A nanobody against bacterial single-stranded DNA-binding protein

A glutamate on a helix, with a tyrosine next to it, marks this site on the target, a bacterial single-stranded DNA-binding protein. All structures and binding effects here are model predictions, and experiments might show something different.

Target sequence: MSTLNRVFLMGNLTRDPEVRYTPSGTAVGDLGLAVNESYKNKAGETVESTVFVDVEVWARQAETCAEYLYKGSPVFVEGRLKLDQWENQQGEKRSKLRVRADRVQFLGAPKRDGASDAPSSAPSAPQEASTPTGDDDDIPF

Starting nanobody: QLQLVESGGGLVQAGGSMRLSCAASRNIDHYLMGWHRQAPGKQRELVAKIGRKFTFYADSVKGRFTISRDNTKNTVYLQMNSLKVEDTAVYYCAADDFFSDDEYWGQGTQVTVSS

Folding the sequences together gives this model.
């Protein structure tokens, strides 16, 4: 295959995850992700830029996100761009670019509310955690 | 292995109430617990799910059924109010591990709603 469609995002959730179920019983989760950047322009002024991305998560990972994440949670997302297309009630074609997540890594410190609450150091994080590597001054993307 | 035992089913008149219980053989803190039902001749359908942070209800039962859990007793409940004849089914307790494909099911309890 001579094509590539991969997206890597690190940011914070803009809202609590939402989960719904398909008629076949498969979970579908919707995450709002904010990716904030801050950089200095030519005049030395600090400029902030935020990209808002809708992320679609499926199956058990959707349920896990809903259980362990909340508004403000820091996450790493690996996935691919997905173009959703439809026609509205007026017959006009509409489209929206989303990310279909292959993996969501939980990055935050857990909220420790008691024995019945799981630690929010995500149980899957150590197995497939992609530790950011060698990237200090490159951050102002 | 996690074992699940349902109780509380039986016969009830339409408009009545019933509470199902699901006792787990071990701690359920990290499981997504749920109730499913299967009416005669129909496919099993999800009724409700509960984790520590989120709750889901099927549209057909929202506002009438309440799922709850007591982790200290390893028990999940389904409070069913305003029961309808179409709620007649075998109700199954299920537990899903959040981080594997492992699912555990009870044997089911019959709920019959008479008109």
């Amino acid at each position: 295959m001579s094509t590539l469609n991969r997206v890597f995002l690190m940011g914070n959730l803009t809202r609590d995850p939402e989960v719904r179920y398909t008629p076949s019983g498969t979970a579908v989760g919707d995450l709002g992700l904010a990716v904030n950047e801050s950089y200095k322009n030519k005049a030395g002024e600090t400029v902030e830029s935020t990209v808002f991305v809708d992320v679609e998560v499926w199956a058990r990972q959707a349920e896990t996100c809903a259980e362990y994440l909340y508004k403000g949670s820091p996450v790493f997302v690996e996935g691919r761009l997905k173009l959703d297309q439809w026609e509205n009630q007026q017959g006009e074609k509409r489209s929206k670019l989303r990310v279909r997540a292959d993996r969501v890594q939980f990055l935050g410190a857990p909220k420790r509310d008691g024995a019945s609450d799981a630690p929010s150091s995500a149980p899957s994080a150590p197995q497939e955690a992609s530790t950011p590597t060698g990237d200090d001054d490159d951050i102002p993307f | 292995q996690l074992q699940l035992v349902e109780s509380g089913g039986g016969l009830v008149q339409a408009g009545g109430s019933m509470r199902l219980s699901c006792a787990a053989s071990r701690n359920i803190d990290h499981y997504l617990m749920g109730w499913h039902r299967q009416a005669p001749g129909k496919q099993r359908e999800l009724v409700a799910k509960i984790g520590r942070k989120f709750t889901f209800y099927a549209d057909s039962v929202k506002g009438r059924f309440t799922i709850s859990r007591d982790n200290t007793k390893n028990t999940v409940y389904l409070q069913m109010n305003s029961l309808k004849v179409e709620d007649t089914a075998v109700y199954y307790c299920a537990a899903d591990d959040f981080f594997s494909d492992d699912e555990y099911w009870g044997q089911g309890t019959q709920v019959t709603v008479s008109s």

Numbering runs sequentially along each chain, not by an antibody scheme. In the starting binder's CDR2, K49 forms a salt bridge with target E63, K49 and F56 lie against target Y21, and R52 and K53 engage target E67. In CDR3, F98 and F99 cover target T64 and Y68. Each variant mutates the binder, starting from the best design so far.

For the D29→S and G51→N variant, predicted affinity falls sharply from the start. Binder D29 has no steady contact and G51 only grazes target E67, yet the variant cannot be placed reliably. Position 51 may lack room for a side chain, but neither mutation is tested alone.

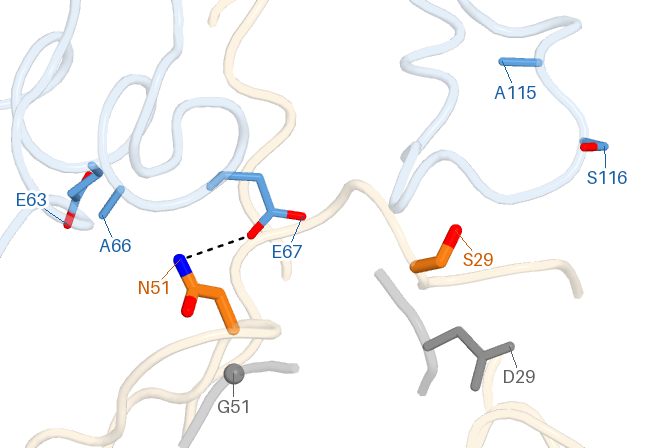
G51→N and D29→S near target E63, A66 and E67, with old side chains gray, new ones orange and target residues blue. Each close-up shows one of several predicted models, with close polar atoms joined by dashes; the text goes by what most predictions agree on, which may be fewer bonds.

The predicted binding change for K49→I with F98→W is a large decrease. No dependable bound structure emerges. Isoleucine cannot replace the lysine's salt bridge to target E63, though the bulkier ring at binder position 98 could also contribute.

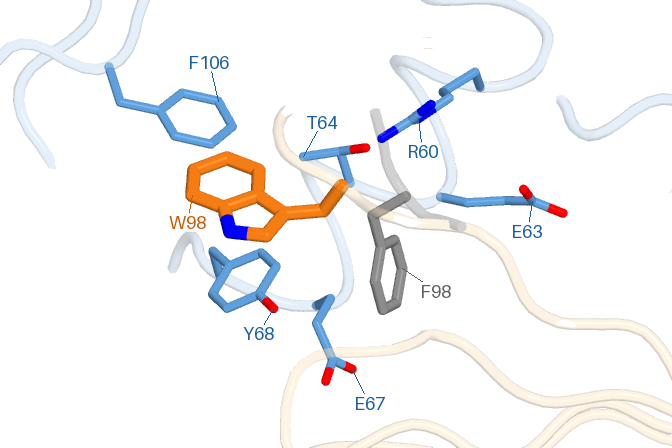
F98→W beside target E63, T64, E67 and Y68.

The R52→N and F54→I variant's affinity is estimated to be higher than that of the starting design. Binder N52 gives up the salt bridge to target E67 but keeps the backbone hydrogen bond. I54 stays against target E63 and trades A66 for packing and a backbone hydrogen bond with E67. The binder shifts, so that its K49 bonds to the backbone of target G25 and its F56 rests on that glycine. This new seating may outweigh the lost charge pair, and both mutations carry forward.

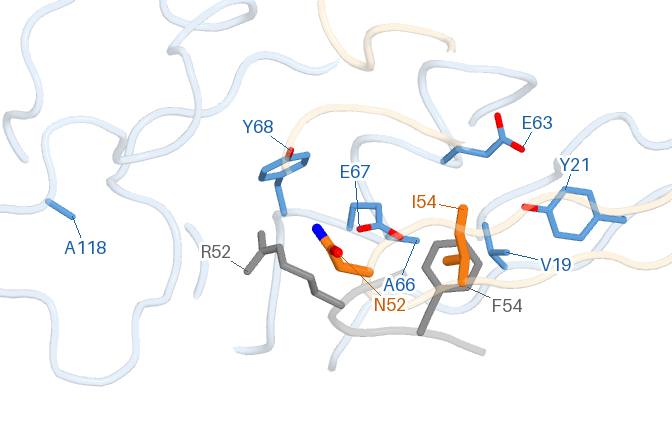
F54→I and R52→N near target Y21, E63, A66 and E67.

With T55→L and F98→W, predicted affinity is compromised relative to the new best design. Binder position 55 loses a faint contact with target Y21. W98 covers the same helix residues as phenylalanine but lacks the backbone hydrogen bond to target T64, and the contacts with target G25 disappear. The larger ring may be displacing the binder.

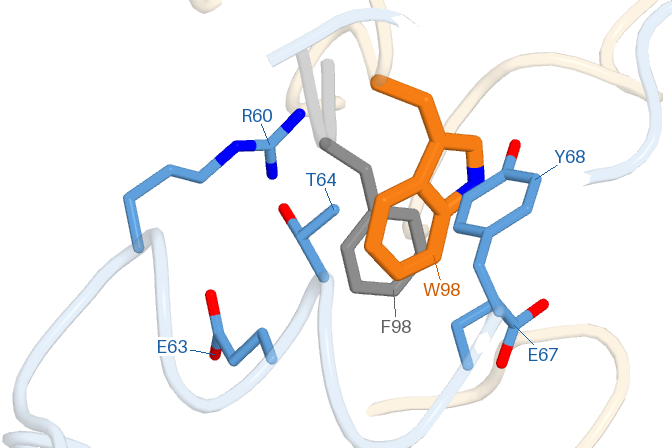
F98→W among target R60, E63, T64, E67 and Y68.

For D29→L with F98→Y, modelled affinity stays about level. Binder position 29 remains peripheral, while Y98 reproduces the helix packing and the backbone bond to target T64. The added hydroxyl seems tolerated here, but neither mutation is kept.

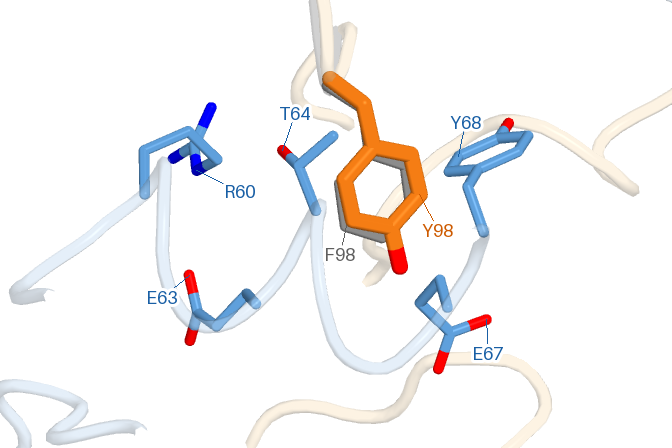
F98→Y beside target E63, T64, E67 and Y68.

The computed change in binding for F98→I with F99→Y is a steep drop. Binder I98 packs only against target E67, and Y99 only against Y68, where the phenylalanines also reach E63, T64 and F106. Binder K49 loses target Y21 and G25 as well. Thinner packing across the site probably explains the drop.

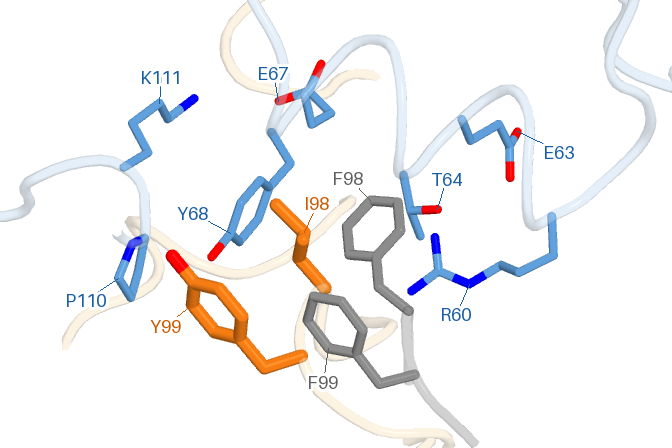
F98→I and F99→Y near target E63, T64, E67 and Y68.

The L32→M and N52→T variant's affinity is estimated to be lower than that of the best design so far. Binder M32 now packs against target E63, and T52 adds a hydrogen bond to target E67. These apparent gains do not explain the result.

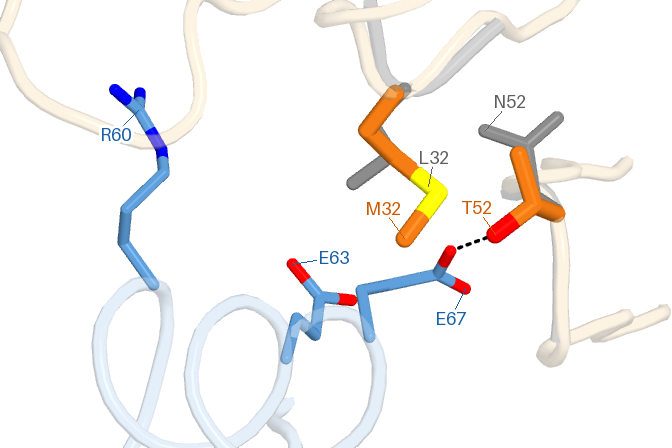
N52→T and L32→M near target R60, E63 and E67.

With I54→F and F99→L, expected affinity is weakened. Binder F54 moves from target E63 and E67 to V19 and A66, while L99 makes no lasting contact. The shifted binder also loses its hydrogen bonds to target G25 and T64. Either mutation could be loosening its hold on the helix.

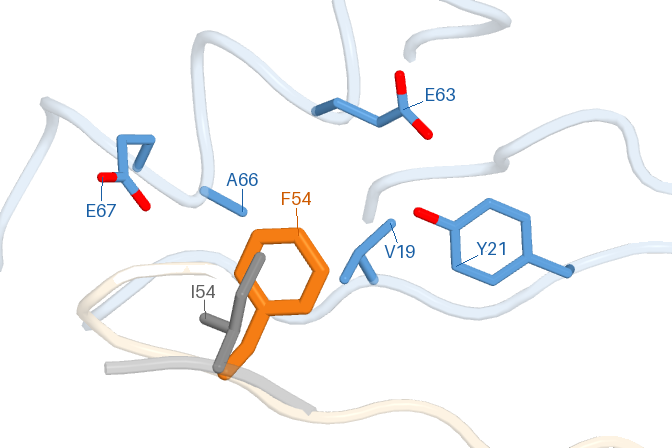
I54→F near target V19, E63, A66 and E67, with the old binder laid onto the new pose.

For N52→R with F98→S, predicted affinity holds roughly steady. Binder S98 gives up much of the ring's packing but retains target Y68 and the backbone bond to T64. Binder R52 adds packing on target Y68 and a bond to the E67 backbone, perhaps offsetting the missing ring and the loss of the target G25 contacts. The best design so far stands.

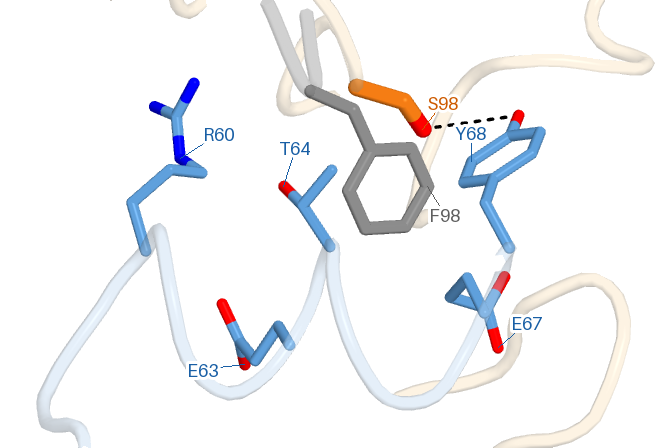
F98→S beside target E63, T64, E67 and Y68.

The modelled binding change for L32→Y with N52→P is a large decrease, and the binder finds no convincing placement. Proline may disturb the backbone through which binder N52 bonds to target E67. Tyrosine may also crowd target R60 and E63, which binder L32 only brushes.

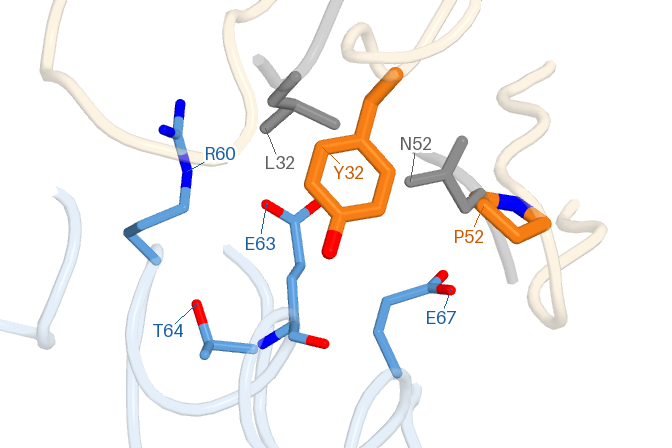
L32→Y and N52→P near target R60, E63, T64 and E67.

The K49→V and I54→Y variant's affinity is estimated to be far below that of the best design so far. Its bound structure is too uncertain to read. Valine lacks the reach and charge that link binder K49 to target Y21, G25 and E63. This echoes the earlier K49→I variant, although each carries a second mutation.

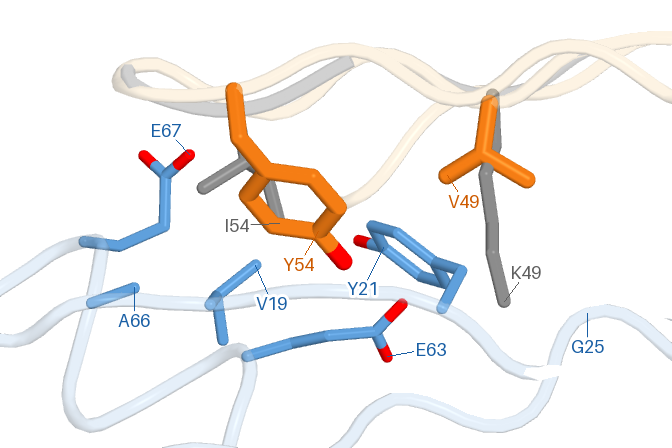
I54→Y and K49→V near target Y21, G25, E63 and E67, with the variant laid onto the earlier design's pose.

With F56→W and F98→G, predicted affinity is severely compromised. Binder W56 still lies against target Y21 and G25, but G98 merely skims target R60 and T64, and binder K49 loses its bond to G25. Losing both the packing and the backbone bond at position 98 is a plausible cause.

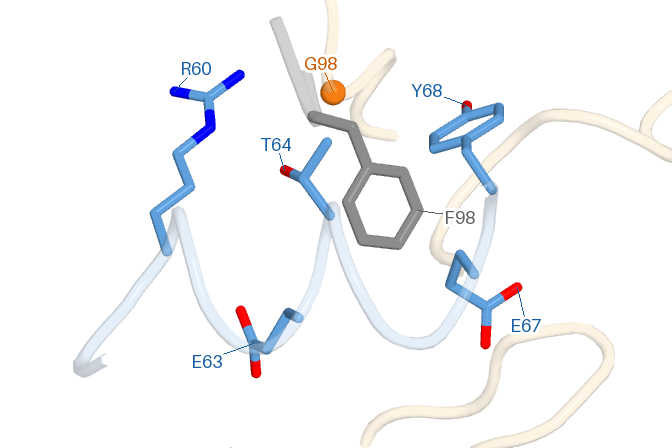
F98→G beside target R60, E63, T64, E67 and Y68.

For F56→M with F98→R, computed affinity falls a long way. No reliable complex is available to inspect. The pair removes the binder's rings from both target Y21 and the helix around E63, and flexible side chains may be poor substitutes for those flat surfaces.

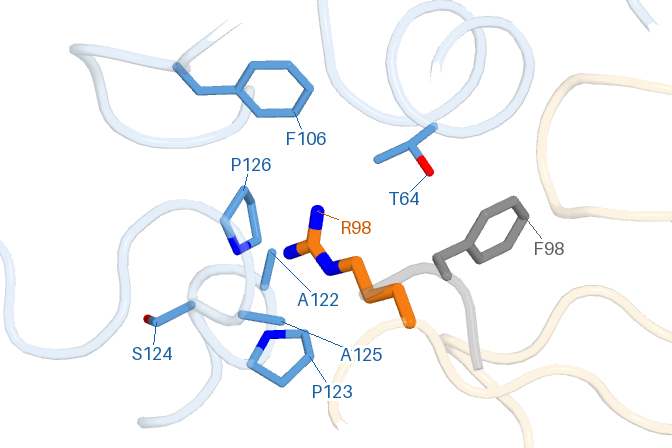
F98→R near target T64, F106 and P123, with the variant laid onto the earlier design's pose.

The predicted binding change for F56→Y with F99→N is a decrease. Binder Y56 keeps target Y21 and G25, whereas the small, polar N99 loses the packing against target T64, Y68 and F106. The hydrogen bonds from binder F98 to target T64 and from binder K49 to target G25 also go. The ring at 99 may help hold its neighbour in place.

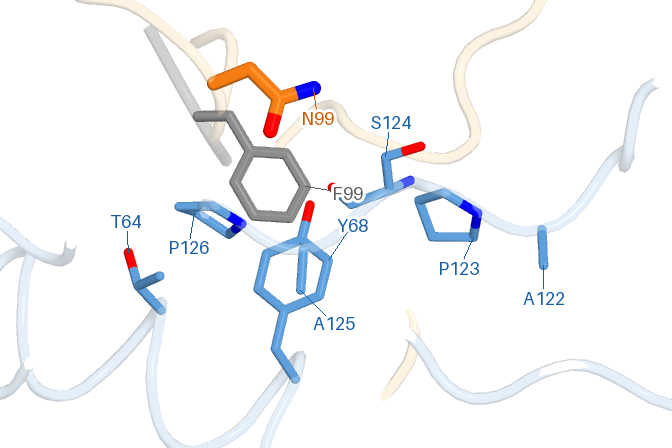
F99→N near target T64, Y68 and P126.

The L32→I and F98→Y variant's affinity is estimated to be lower than that of the best design so far. Binder I32 gains packing on target E63. This time Y98 hydrogen-bonds to target E67 and leaves E63 and T64, while binder K49 loses target Y21 and G25. How a tyrosine sits at 98 apparently depends on the accompanying mutation.

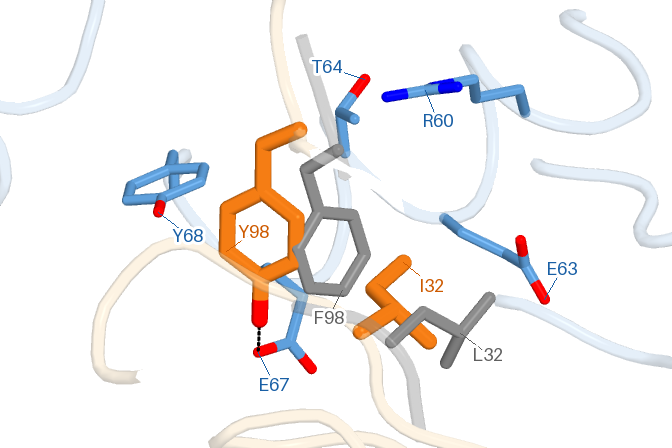
F98→Y and L32→I near target E63, T64, E67 and Y68.

With K53→A and F99→V, modelled affinity is reduced. Binder A53 keeps its backbone bond to target E67 but no longer packs there, and V99 has no stable contact. The binder shifts and loses its bonds to target G25 and T64. Both new side chains may be too short to maintain the fit.

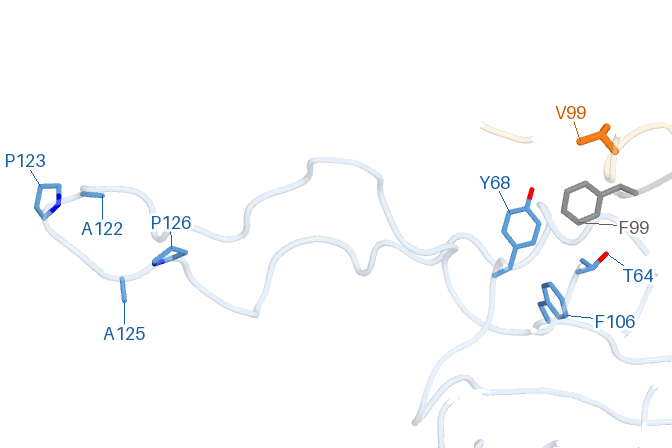
F99→V near target T64, Y68 and F106.

For K53→R with D96→A, predicted affinity rises. Binder R53 keeps the lysine's contacts, hydrogen-bonds to the backbone of target A66, E67 and L69, and lies against Y70. Arginine's broad guanidinium group is well suited to the carbonyls exposed at a helix end. Binder A96 gives up a salt bridge to target R60, but removing an acid near target E63 may offset that. As the pose shifts, binder F99 and S100 reach target Q127 and S130, respectively. Both mutations are kept, and their separate contributions are unknown.

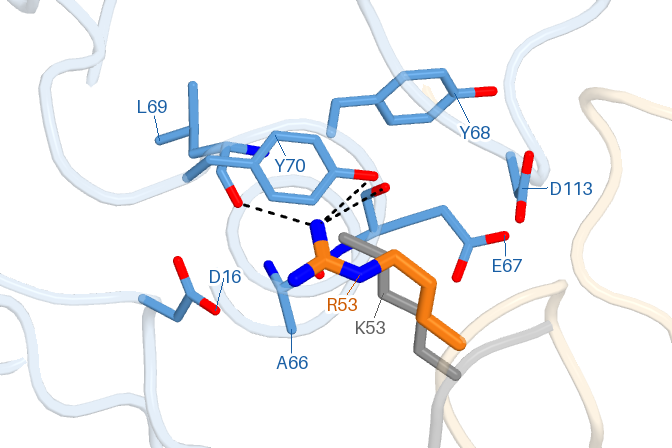
K53→R beside target A66, E67, L69 and Y70.

The expected binding change for F56→T with F98→T is a large decrease from that updated design. The variant has no trustworthy bound position. Small, branched threonines probably cannot cover target Y21 and the helix as the binder's rings do.

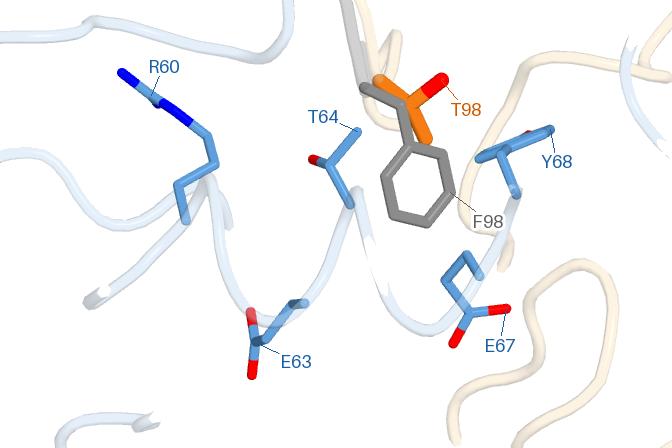
F98→T beside target E63, T64, E67 and Y68.

The best design overall carries R52→N, K53→R, F54→I and D96→A. It is predicted to bind far better than the start, and its interface is modelled with confidence.

Final nanobody: QLQLVESGGGLVQAGGSMRLSCAASRNIDHYLMGWHRQAPGKQRELVAKIGNRITFYADSVKGRFTISRDNTKNTVYLQMNSLKVEDTAVYYCAAADFFSDDEYWGQGTQVTVSS

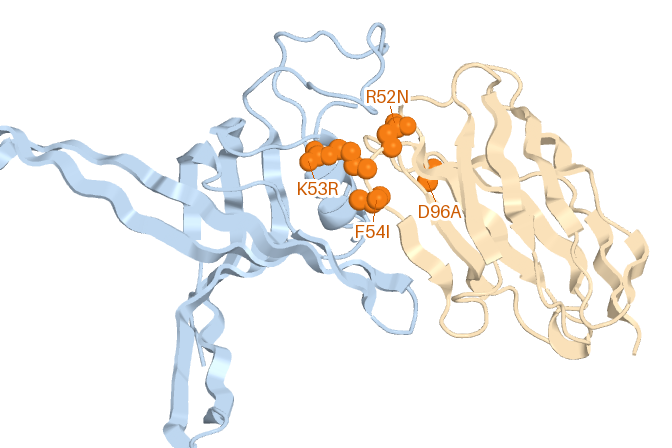
The whole final complex, with the target pale blue, the binder pale orange and side chains that differ from the start as orange spheres.

The predictions favor a binder that holds the target helix from E63 to Y68 while also reaching target Y21 and G25. Because mutations come in pairs, preferences at single positions are inferences. In the binder's CDR2, they point to lysine at 49 to link target E63 with Y21 and G25, and an aromatic ring at 56 against the latter two. Asparagine at 52 with isoleucine at 54 suits the helix face. Arginine at 53, tested alongside alanine at 96, suits the backbone at the helix end. Salt bridges are not all needed, since each improvement gives one up.

In CDR3, the predictions favor phenylalanine at both 98 and 99, with the backbone hydrogen bond from 98 to target T64 intact. Tyrosine or serine at 98 breaks even only in variants that keep this bond, and every variant replacing F99 fares worse. The models argue against swapping binder K49 for a short hydrophobic residue, stripping the rings from 56 and 98 together, or adding local contacts at the expense of the hold on target T64 and Y21.